Student: The target is Response regulatory domain-containing protein from Hyphomicrobiales, and the binder is a minibinder of 77 residues.

Target sequence: MPRILVVDDEPLISMMVEDWLTELGCEVVGPVRSVADGIEFATAAALDGAILDIRLGDGDSYPLARALLSRGIPFAFATGQGDGGLEADFENQLILMKPFDFASVQDVVGKLLASQVTP
Starting binder sequence: SRPSLDRIFREEDPEKRARLFREYLDYIVERFKKSLSPEEIKQILRDLEELIKQLFPDDPKKEEALRLTREFIEAVQ

A model of the two together, with the target as the first chain:
Amino acid sequence: MPRILVVDDEPLISMMVEDWLTELGCEVVGPVRSVADGIEFATAAALDGAILDIRLGDGDSYPLARALLSRGIPFAFATGQGDGGLEADFENQLILMKPFDFASVQDVVGKLLASQVTP
Amino acid sequence: SRPSLDRIFREEDPEKRARLFREYLDYIVERFKKSLSPEEIKQILRDLEELIKQLFPDDPKKEEALRLTREFIEAVQ
Repeated sequence: MPRILVVDDEPLISMMVEDWLTELGCEVVGPVRSVADGIEFATAAALDGAILDIRLGDGDSYPLARALLSRGIPFAFATGQGDGGLEADFENQLILMKPFDFASVQDVVGKLLASQVTP
Repeated sequence: SRPSLDRIFREEDPEKRARLFREYLDYIVERFKKSLSPEEIKQILRDLEELIKQLFPDDPKKEEALRLTREFIEAVQ
């Protein structure tokens, strides 16, 4: 059962993503709402992937993304209109565009999990 | 588990659709009742209204969903 970290500071969004991931047969780690609450998960939790909102109440999620990258854990950024571009280090990361629905989450999760099967 | 918003909006029977959406609203209230204040739960329901407008902008079925959501906002204590 794939373990997916969810970091988003909007309770409704976190609930919906958690419910969709559960429907997809994933185990949700968190969800957490901040960089501060997410950093231990990003650095130490057993994870197969993550979905990170770019903008959180305590700053952007790049510290979490860097931790996941250093561990080789695939992740996607959730982004909305007006969030701007990604830092150069993350230009090639998967993007989940807000507002998202079940189909978009399903697609991103499929891509995250497939990225672990590289020749 | 319960149907997503997409599945609820694809239900063509208006009575069944309304029942499913009320159950969805009940779930939201009950999920957050132990951890959030009534005012925070009302804000989640207002956020749901905005999400429905964004996801289903041209779907006339959203009007009933918005009305039901407002009923729940008024009932939150």

Every structure here, and the direction of every change in binding, is a computed prediction that no measurement has confirmed. Each design alters the template, meaning the best design so far. The first puts isoleucine in place of Arg31, in the binder's second helix. What happens?

Tutor: No clear change in binding is predicted, so the starting design remains the template. Binder Arg31 lies against the target's Met15 and forms a salt bridge with its Glu18. Ile31 keeps no steady contact, but the backbone of binder Ser4 gains a hydrogen bond to target Glu23. That gain may offset the lost charge pairing.

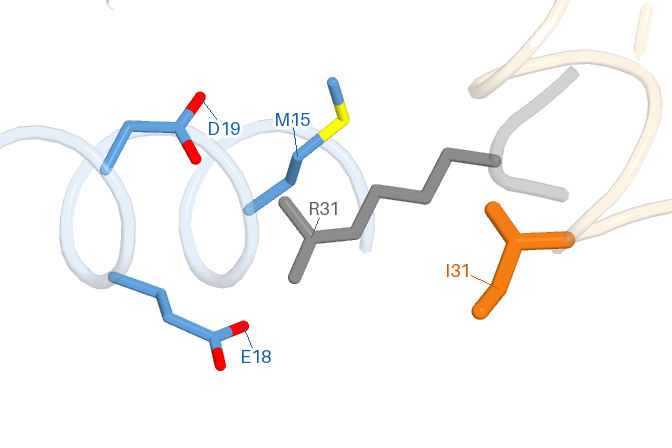
Isoleucine in place of Arg31, with the old side chain gray, the new one orange, and target residues Met15, Glu18 and Asp19 blue. Throughout, dashed lines are the polar contacts of just the one model drawn; only those that persist from model to model count as bonds in the text.

Student: Next, arginine in place of Phe32, one position along the same helix, and methionine in place of Gln54 in the third helix.

Tutor: This one is expected to be a weaker binder, and the template stays. Phe32 packs against target Pro11 and Met15, whereas Arg32 only grazes Pro11. Met54 still rests on target Pro99, as Gln54 does. Binder Arg31 also loses both its contacts. A charged side chain probably suits the greasy patch at Pro11 and Met15 poorly, though the two substitutions are not tested apart.

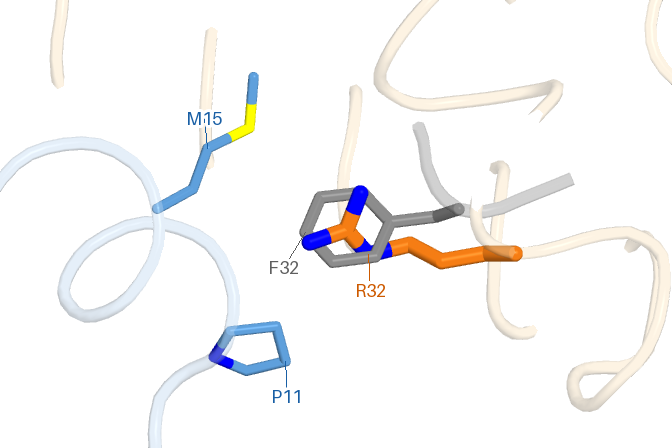
Arginine in place of Phe32, with target residues Pro11 and Met15.

Student: What about glycine in place of Tyr27, in helix two, together with alanine in place of Lys62, in helix four?

Tutor: The predicted effect is close to nil, so nothing is carried forward. Tyr27 packs on target Met15 and hydrogen-bonds to Asp19, and glycine, having no side chain, gives up both. Lys62 has no steady target contact before or after. Elsewhere, binder Arg2 now packs on Met15 and Arg7 forms a salt bridge with target Glu23, which perhaps compensates.

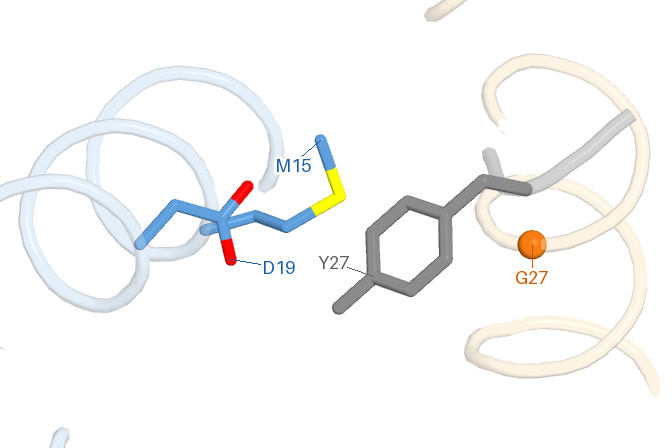
Glycine in place of Tyr27, with target residues Met15 and Asp19.

Student: Now methionine in place of Phe32, plus tryptophan in place of Leu55 near the end of helix three.

Tutor: The predicted effect is negative. Met32 keeps Pro11 but loses Met15. Trp55 does the opposite of shrinking away: where Leu55 just brushes target Phe100, it reaches Met16, Trp20 and Asp101. Binder Arg7 gains a salt bridge with Glu23 as well. More contacts, then, do not guarantee a better prediction, and these contacts don't explain the drop.

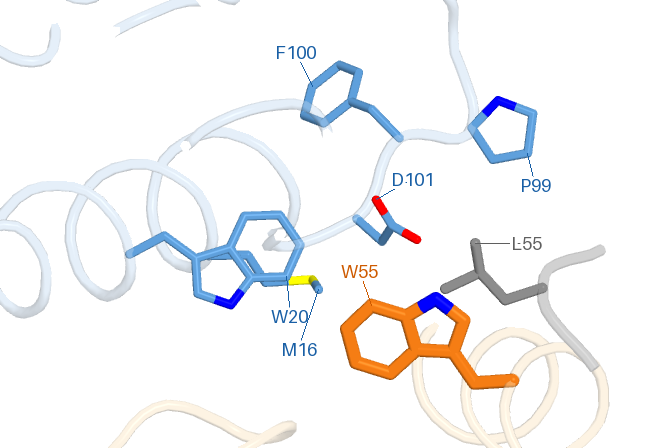
Tryptophan in place of Leu55, with target residues Met16, Trp20, Pro99, Phe100 and Asp101.

Student: Suppose alanine in place of Lys62 is the only substitution.

Tutor: Alone, it is expected to be a stronger binder, and it becomes the new template. Position 62 touches nothing on the target in either version, so the contacts cannot say why. Set beside the earlier pairing with Gly27, the result suggests that losing Tyr27 cost something there.

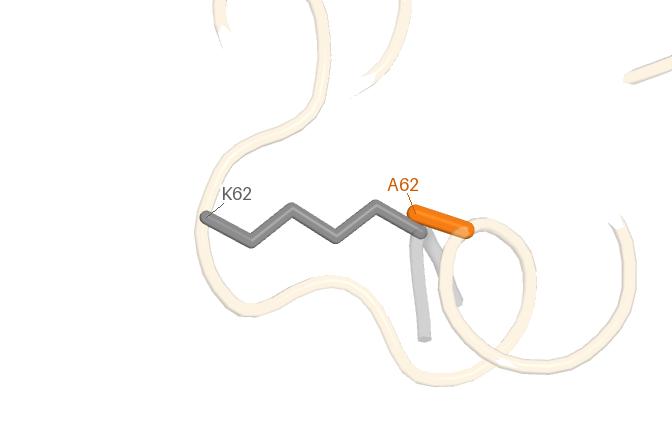
Alanine in place of Lys62, where no target residue is close enough to be drawn.

Student: From that template, take phenylalanine in place of Arg31 and valine in place of Phe32.

Tutor: A much weaker binder is expected. In the template, Arg31 packs on Met15 and bridges to both Glu18 and Asp19, while Phe32 covers Pro11 and Met15. For the new design the model finds no placement it can trust, so its contacts can't be read. Removing the positive charge beside two acids, and shrinking the neighboring aromatic, may both contribute.

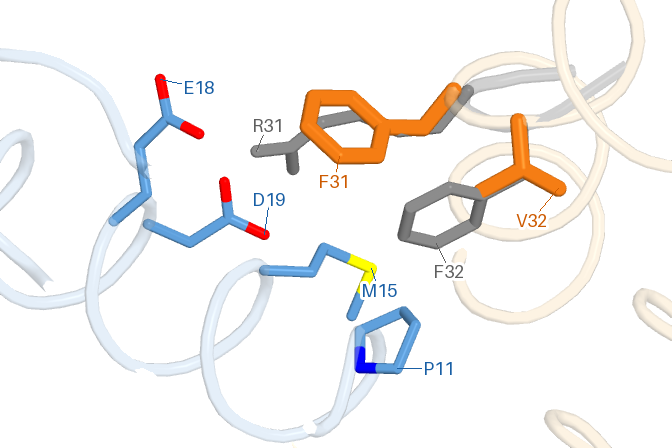
Phenylalanine in place of Arg31 and valine in place of Phe32, laid onto the earlier design's pose, with target residues Pro11, Met15, Glu18 and Asp19.

Student: Then glycine in place of Leu48 and valine in place of Leu51, both in helix three?

Tutor: Again the predicted effect is strongly negative, and the template holds. Leu48 packs on target Leu12, which Gly48 hardly reaches; Val51 still packs on Met16, as Leu51 does. Binder Arg2 and Ser4 gain polar contacts with Asp19 and Glu23, but Tyr27, Phe32 and Ile44 each lose one. The missing bulk at position 48 is a plausible cause, not an isolated one.

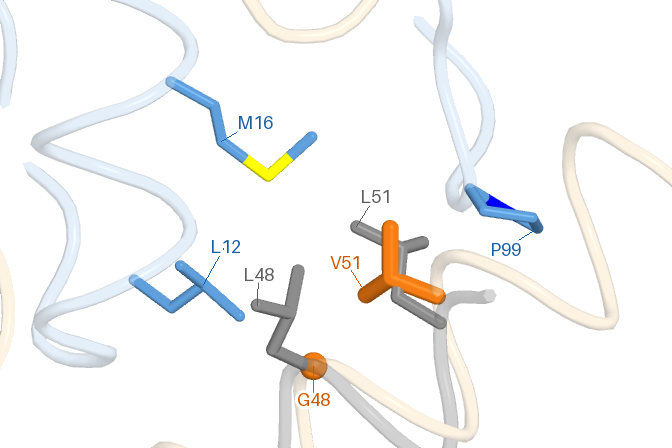
Valine in place of Leu51 and glycine in place of Leu48, with target residues Leu12, Met16 and Pro99.

Student: How about glutamine in place of Arg31 with methionine in place of Phe32?

Tutor: It is expected to bind much more weakly. Gln31 holds no steady contact, so the packing on Met15 and the salt bridges to Glu18 and Asp19 disappear. Met32 stays on Pro11 but leaves Met15. New polar contacts from binder Arg2, Ser4 and Asp6 to Asp19, Glu23 and Trp20 do not rescue the prediction. Glutamine is polar but uncharged, so it cannot replace arginine's salt bridges.

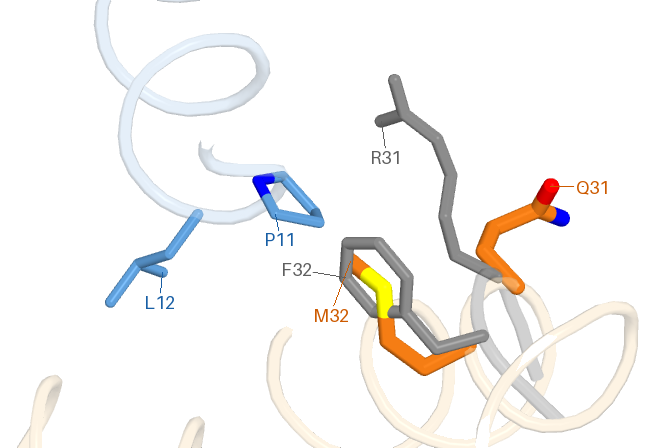
Methionine in place of Phe32 and glutamine in place of Arg31, with the old binder laid onto the new pose and target residues Pro11 and Leu12.

Student: Phenylalanine in place of Leu36, in the loop after helix two, comes next by itself.

Tutor: Predicted binding hardly moves, so the template is kept. Leu36 has no steady contact, while the larger Phe36 packs on target Pro11. Arg2 also gains a salt bridge with Asp19. Why these additions bring no predicted benefit is not clear from the contacts.

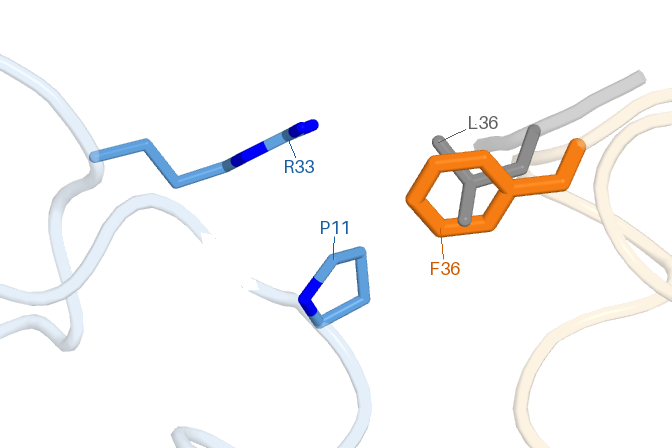
Phenylalanine in place of Leu36, with target residues Pro11 and Arg33.

Student: Here is a larger set: glutamine in place of Ser4, asparagine in place of Leu36, lysine in place of Ile44 and arginine in place of Gln54.

Tutor: The design is expected to be a far weaker binder, and no reliable pose emerges. In the template, Ile44 packs on target Pro11 and Leu12, Ser4 and Gln54 lightly touch Trp20 and Pro99, and Leu36 makes no steady contact. Putting lysine's charge against Pro11 and Leu12 is a likely problem, but four substitutions share the result.

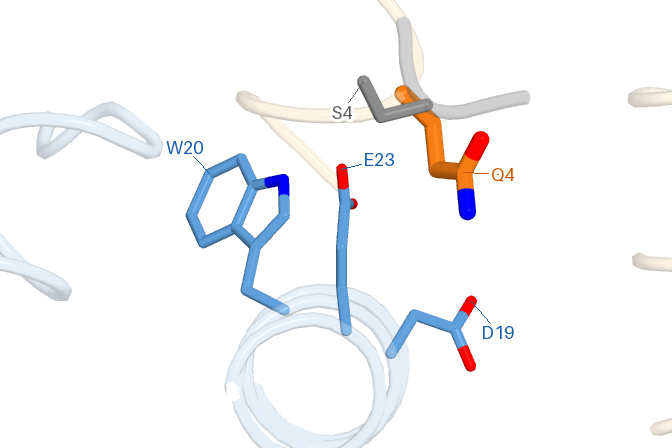
Glutamine in place of Ser4, laid onto the earlier design's pose, with target residues Asp19, Trp20 and Glu23.

Student: Would gentler changes do better: tyrosine in place of Arg31, valine in place of Leu36, leucine in place of Ile44 and glutamate in place of Asp47?

Tutor: No, the predicted effect is heavily negative here too. Tyr31 loses Arg31's packing and salt bridges. Leu44 drops Pro11 and only skims Leu12, although it is as greasy as isoleucine. Val36 touches nothing steadily, and Glu47 keeps the same faint touch on Leu12 as Asp47. Arg2 and Ser4 gain contacts, while Tyr27 and Phe32 lose some. The lost charge at 31 may matter, but the set can't be untangled.

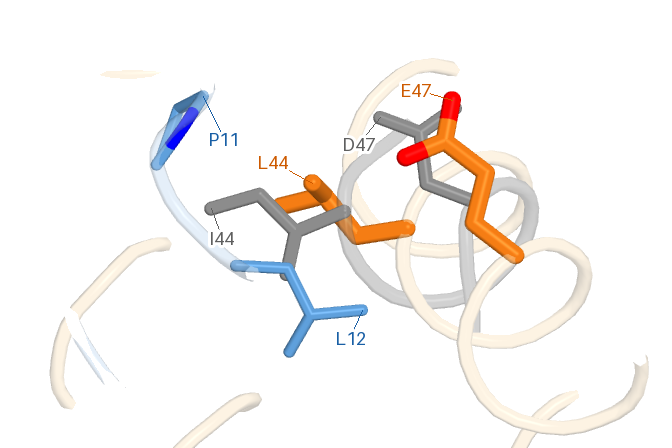
Leucine in place of Ile44 and glutamate in place of Asp47, with target residues Pro11 and Leu12.

Student: Now glutamate in place of Arg31, glutamine in place of Leu48 and phenylalanine in place of Leu51.

Tutor: Expect a much weaker binder, once more without a dependable pose. The template has Arg31 paired with Glu18 and Asp19, Leu48 on Leu12 and Leu51 on Met16. Glutamate would bring a negative charge to a spot facing two negative residues, so repulsion is a reasonable suspect among the three.

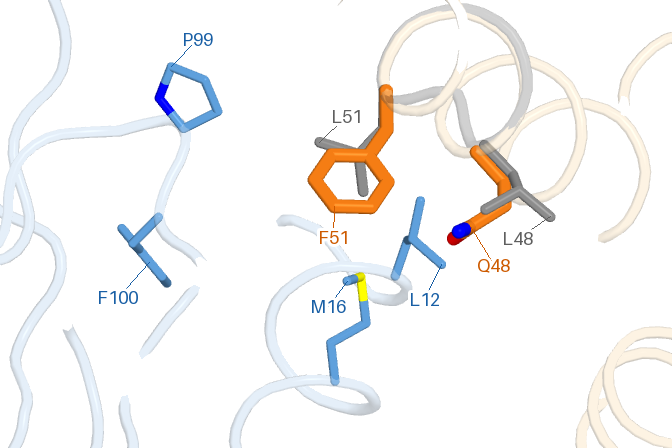
Phenylalanine in place of Leu51 and glutamine in place of Leu48, laid onto the earlier design's pose, with target residues Leu12, Met16, Pro99 and Phe100.

Student: Move to helix one: histidine in place of Asp6, with alanine in place of Pro38 at the start of helix three.

Tutor: The predicted effect is positive, and both substitutions enter the template. Asp6 only brushes target Asp101 and Phe102. His6 hydrogen-bonds to Trp20 and Glu23 and packs on Phe102. Ser4 also gains a hydrogen bond to Glu23, and Leu55 now packs on Asp101. Position 38 has no steady contact either way. Replacing an acid in this acidic neighborhood probably helps, though alanine's share is unknown.

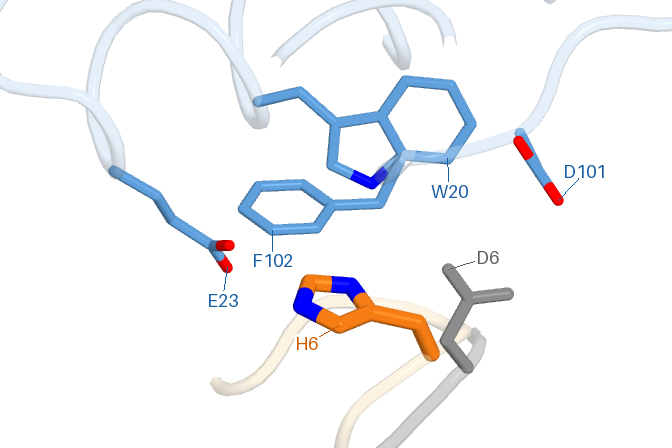
Histidine in place of Asp6, with target residues Trp20, Glu23, Asp101 and Phe102.

Student: Building on that, four together: glutamine in place of Arg7, alanine in place of Ile28, phenylalanine in place of Leu36 and valine in place of Leu51.

Tutor: This is expected to be a stronger binder still, so all four are carried forward. Gln7 packs on Glu23, which Arg7 hardly touches. Ala28 and Val51, though smaller, keep their packing on Met15 and Met16. Phe36 settles on Pro11 and Arg33. Around them, Ser4, Leu5 and His6 gain packing on Asp19, Met16 and Glu23, while Ile44 loses Leu12. Phe36's larger surface may help, but no single substitution earns the credit.

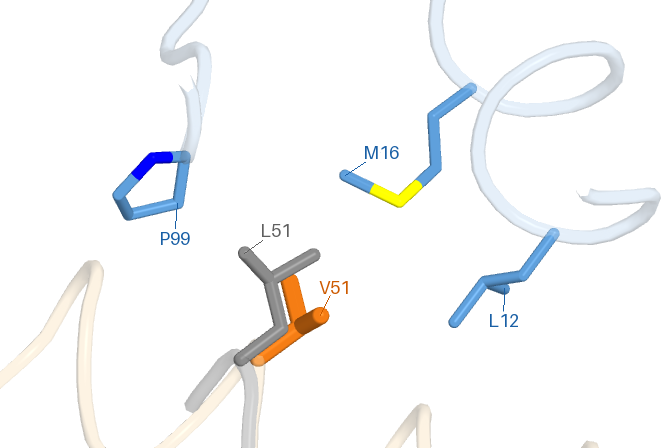
Valine in place of Leu51, with target residues Leu12, Met16 and Pro99.

Student: And valine in place of Ile41, in helix three, alone?

Tutor: Essentially no change is predicted, and the template stands. Neither side chain has a steady target contact, which fits a small trim away from the interface.

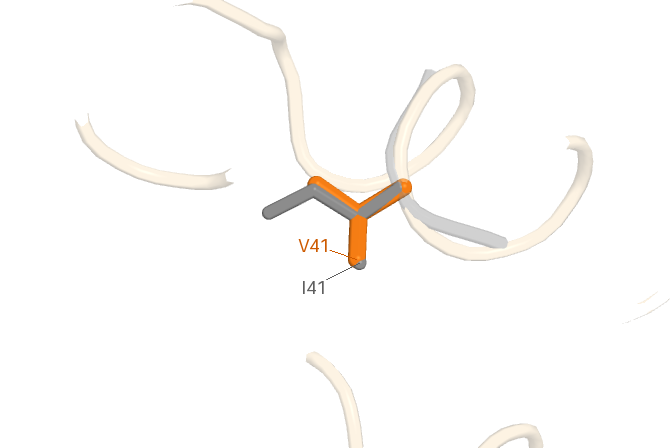
Valine in place of Ile41, where no target residue is close enough to be drawn.

Student: Try asparagine in place of Arg31 and methionine in place of Leu55.

Tutor: The prediction is for weaker binding, so neither is kept. Asn31 loses the packing on Met15 and the salt bridge with Glu18. Met55 exchanges Leu55's packing on Asp101 for packing on Trp20. Asparagine has no charge to pair with Glu18, a possible reason, but the change at 55 could also contribute.

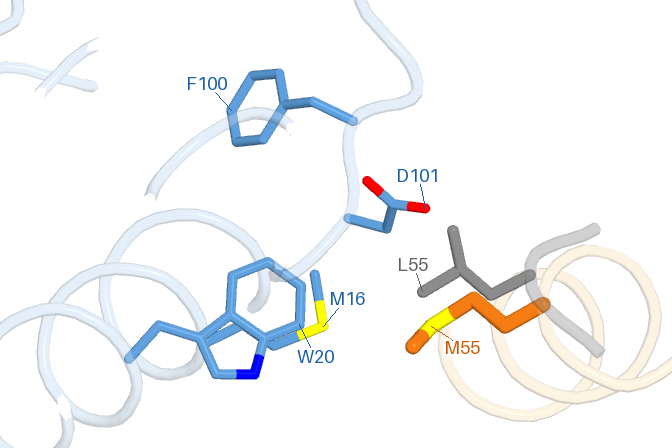
Methionine in place of Leu55, with target residues Met16, Trp20, Phe100 and Asp101.

Student: Glycine in place of Tyr27 returns, now with valine in place of Ile41 and glutamate in place of Asp47.

Tutor: This time the design is expected to be a stronger binder, and it replaces the template. In this context Tyr27 packs on Met15 but lacks its earlier hydrogen bond to Asp19, so glycine has less to lose. Arg2 moves onto Met15, perhaps filling in. Val41 has no steady contact, and Glu47 still barely meets Leu12. The gain belongs to the set.

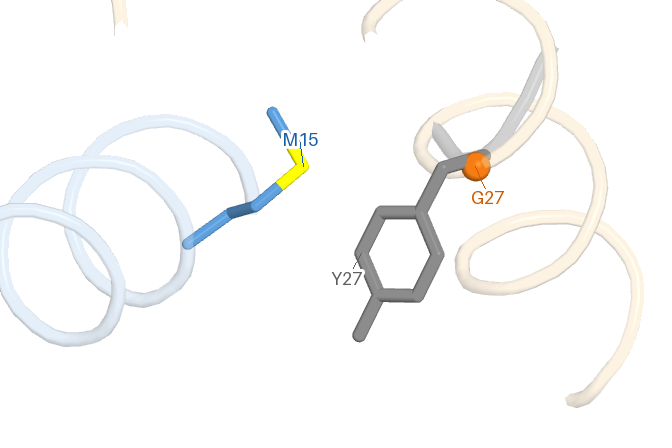
Glycine in place of Tyr27, with target residue Met15.

Student: Which design is best overall, and what does it teach?

Tutor: That last one is, and it is expected to be a much stronger binder than the starting design.

Final binder sequence: SRPSLHQIFREEDPEKRARLFREYLDGAVERFKKSFSAEEVKQILRELEEVIKQLFPDDPKAEEALRLTREFIEAVQ

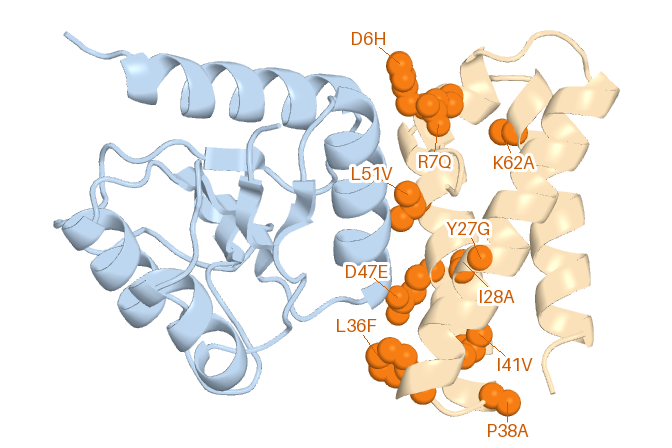
The whole final complex, with the target pale blue, the binder pale orange, and the side chains that differ from the start shown as orange spheres.

Student: So what does this target want from a binder?

Tutor: The predictions favor a greasy core flanked by charge and polarity. Phe32 and Ile44 cover target Pro11, with Met15 and Leu12 beside it, and Leu48 packs on Leu12. Every design that changes one of these three is predicted to be weaker, always with other substitutions present, so keeping them is prudent rather than proven essential. Lysine at 44 and glycine or glutamine at 48 look especially risky.

Near the target's acids, Arg2 pairs with Asp19 and Arg31 with Glu18. Isoleucine at 31 is roughly neutral alone, but the other replacements there all appear in weaker designs, so arginine is the safer choice and glutamate a poor bet. Ser4, His6 and Gln7 meet Glu23 with polar side chains.

Small residues suffice at 28 and 51, where alanine and valine still pack on Met15 and Met16; valine at 51 appears in both stronger and weaker designs, so its partners matter. Phenylalanine at 36 adds contact but is neutral alone. Leucine at 55 is worth keeping, since both designs that replace it are predicted to be weaker, again in company. Glycine at 27 seems to depend on context. Finally, contact counts can mislead: alanine at 62 touches nothing, yet is the only single substitution with a predicted gain.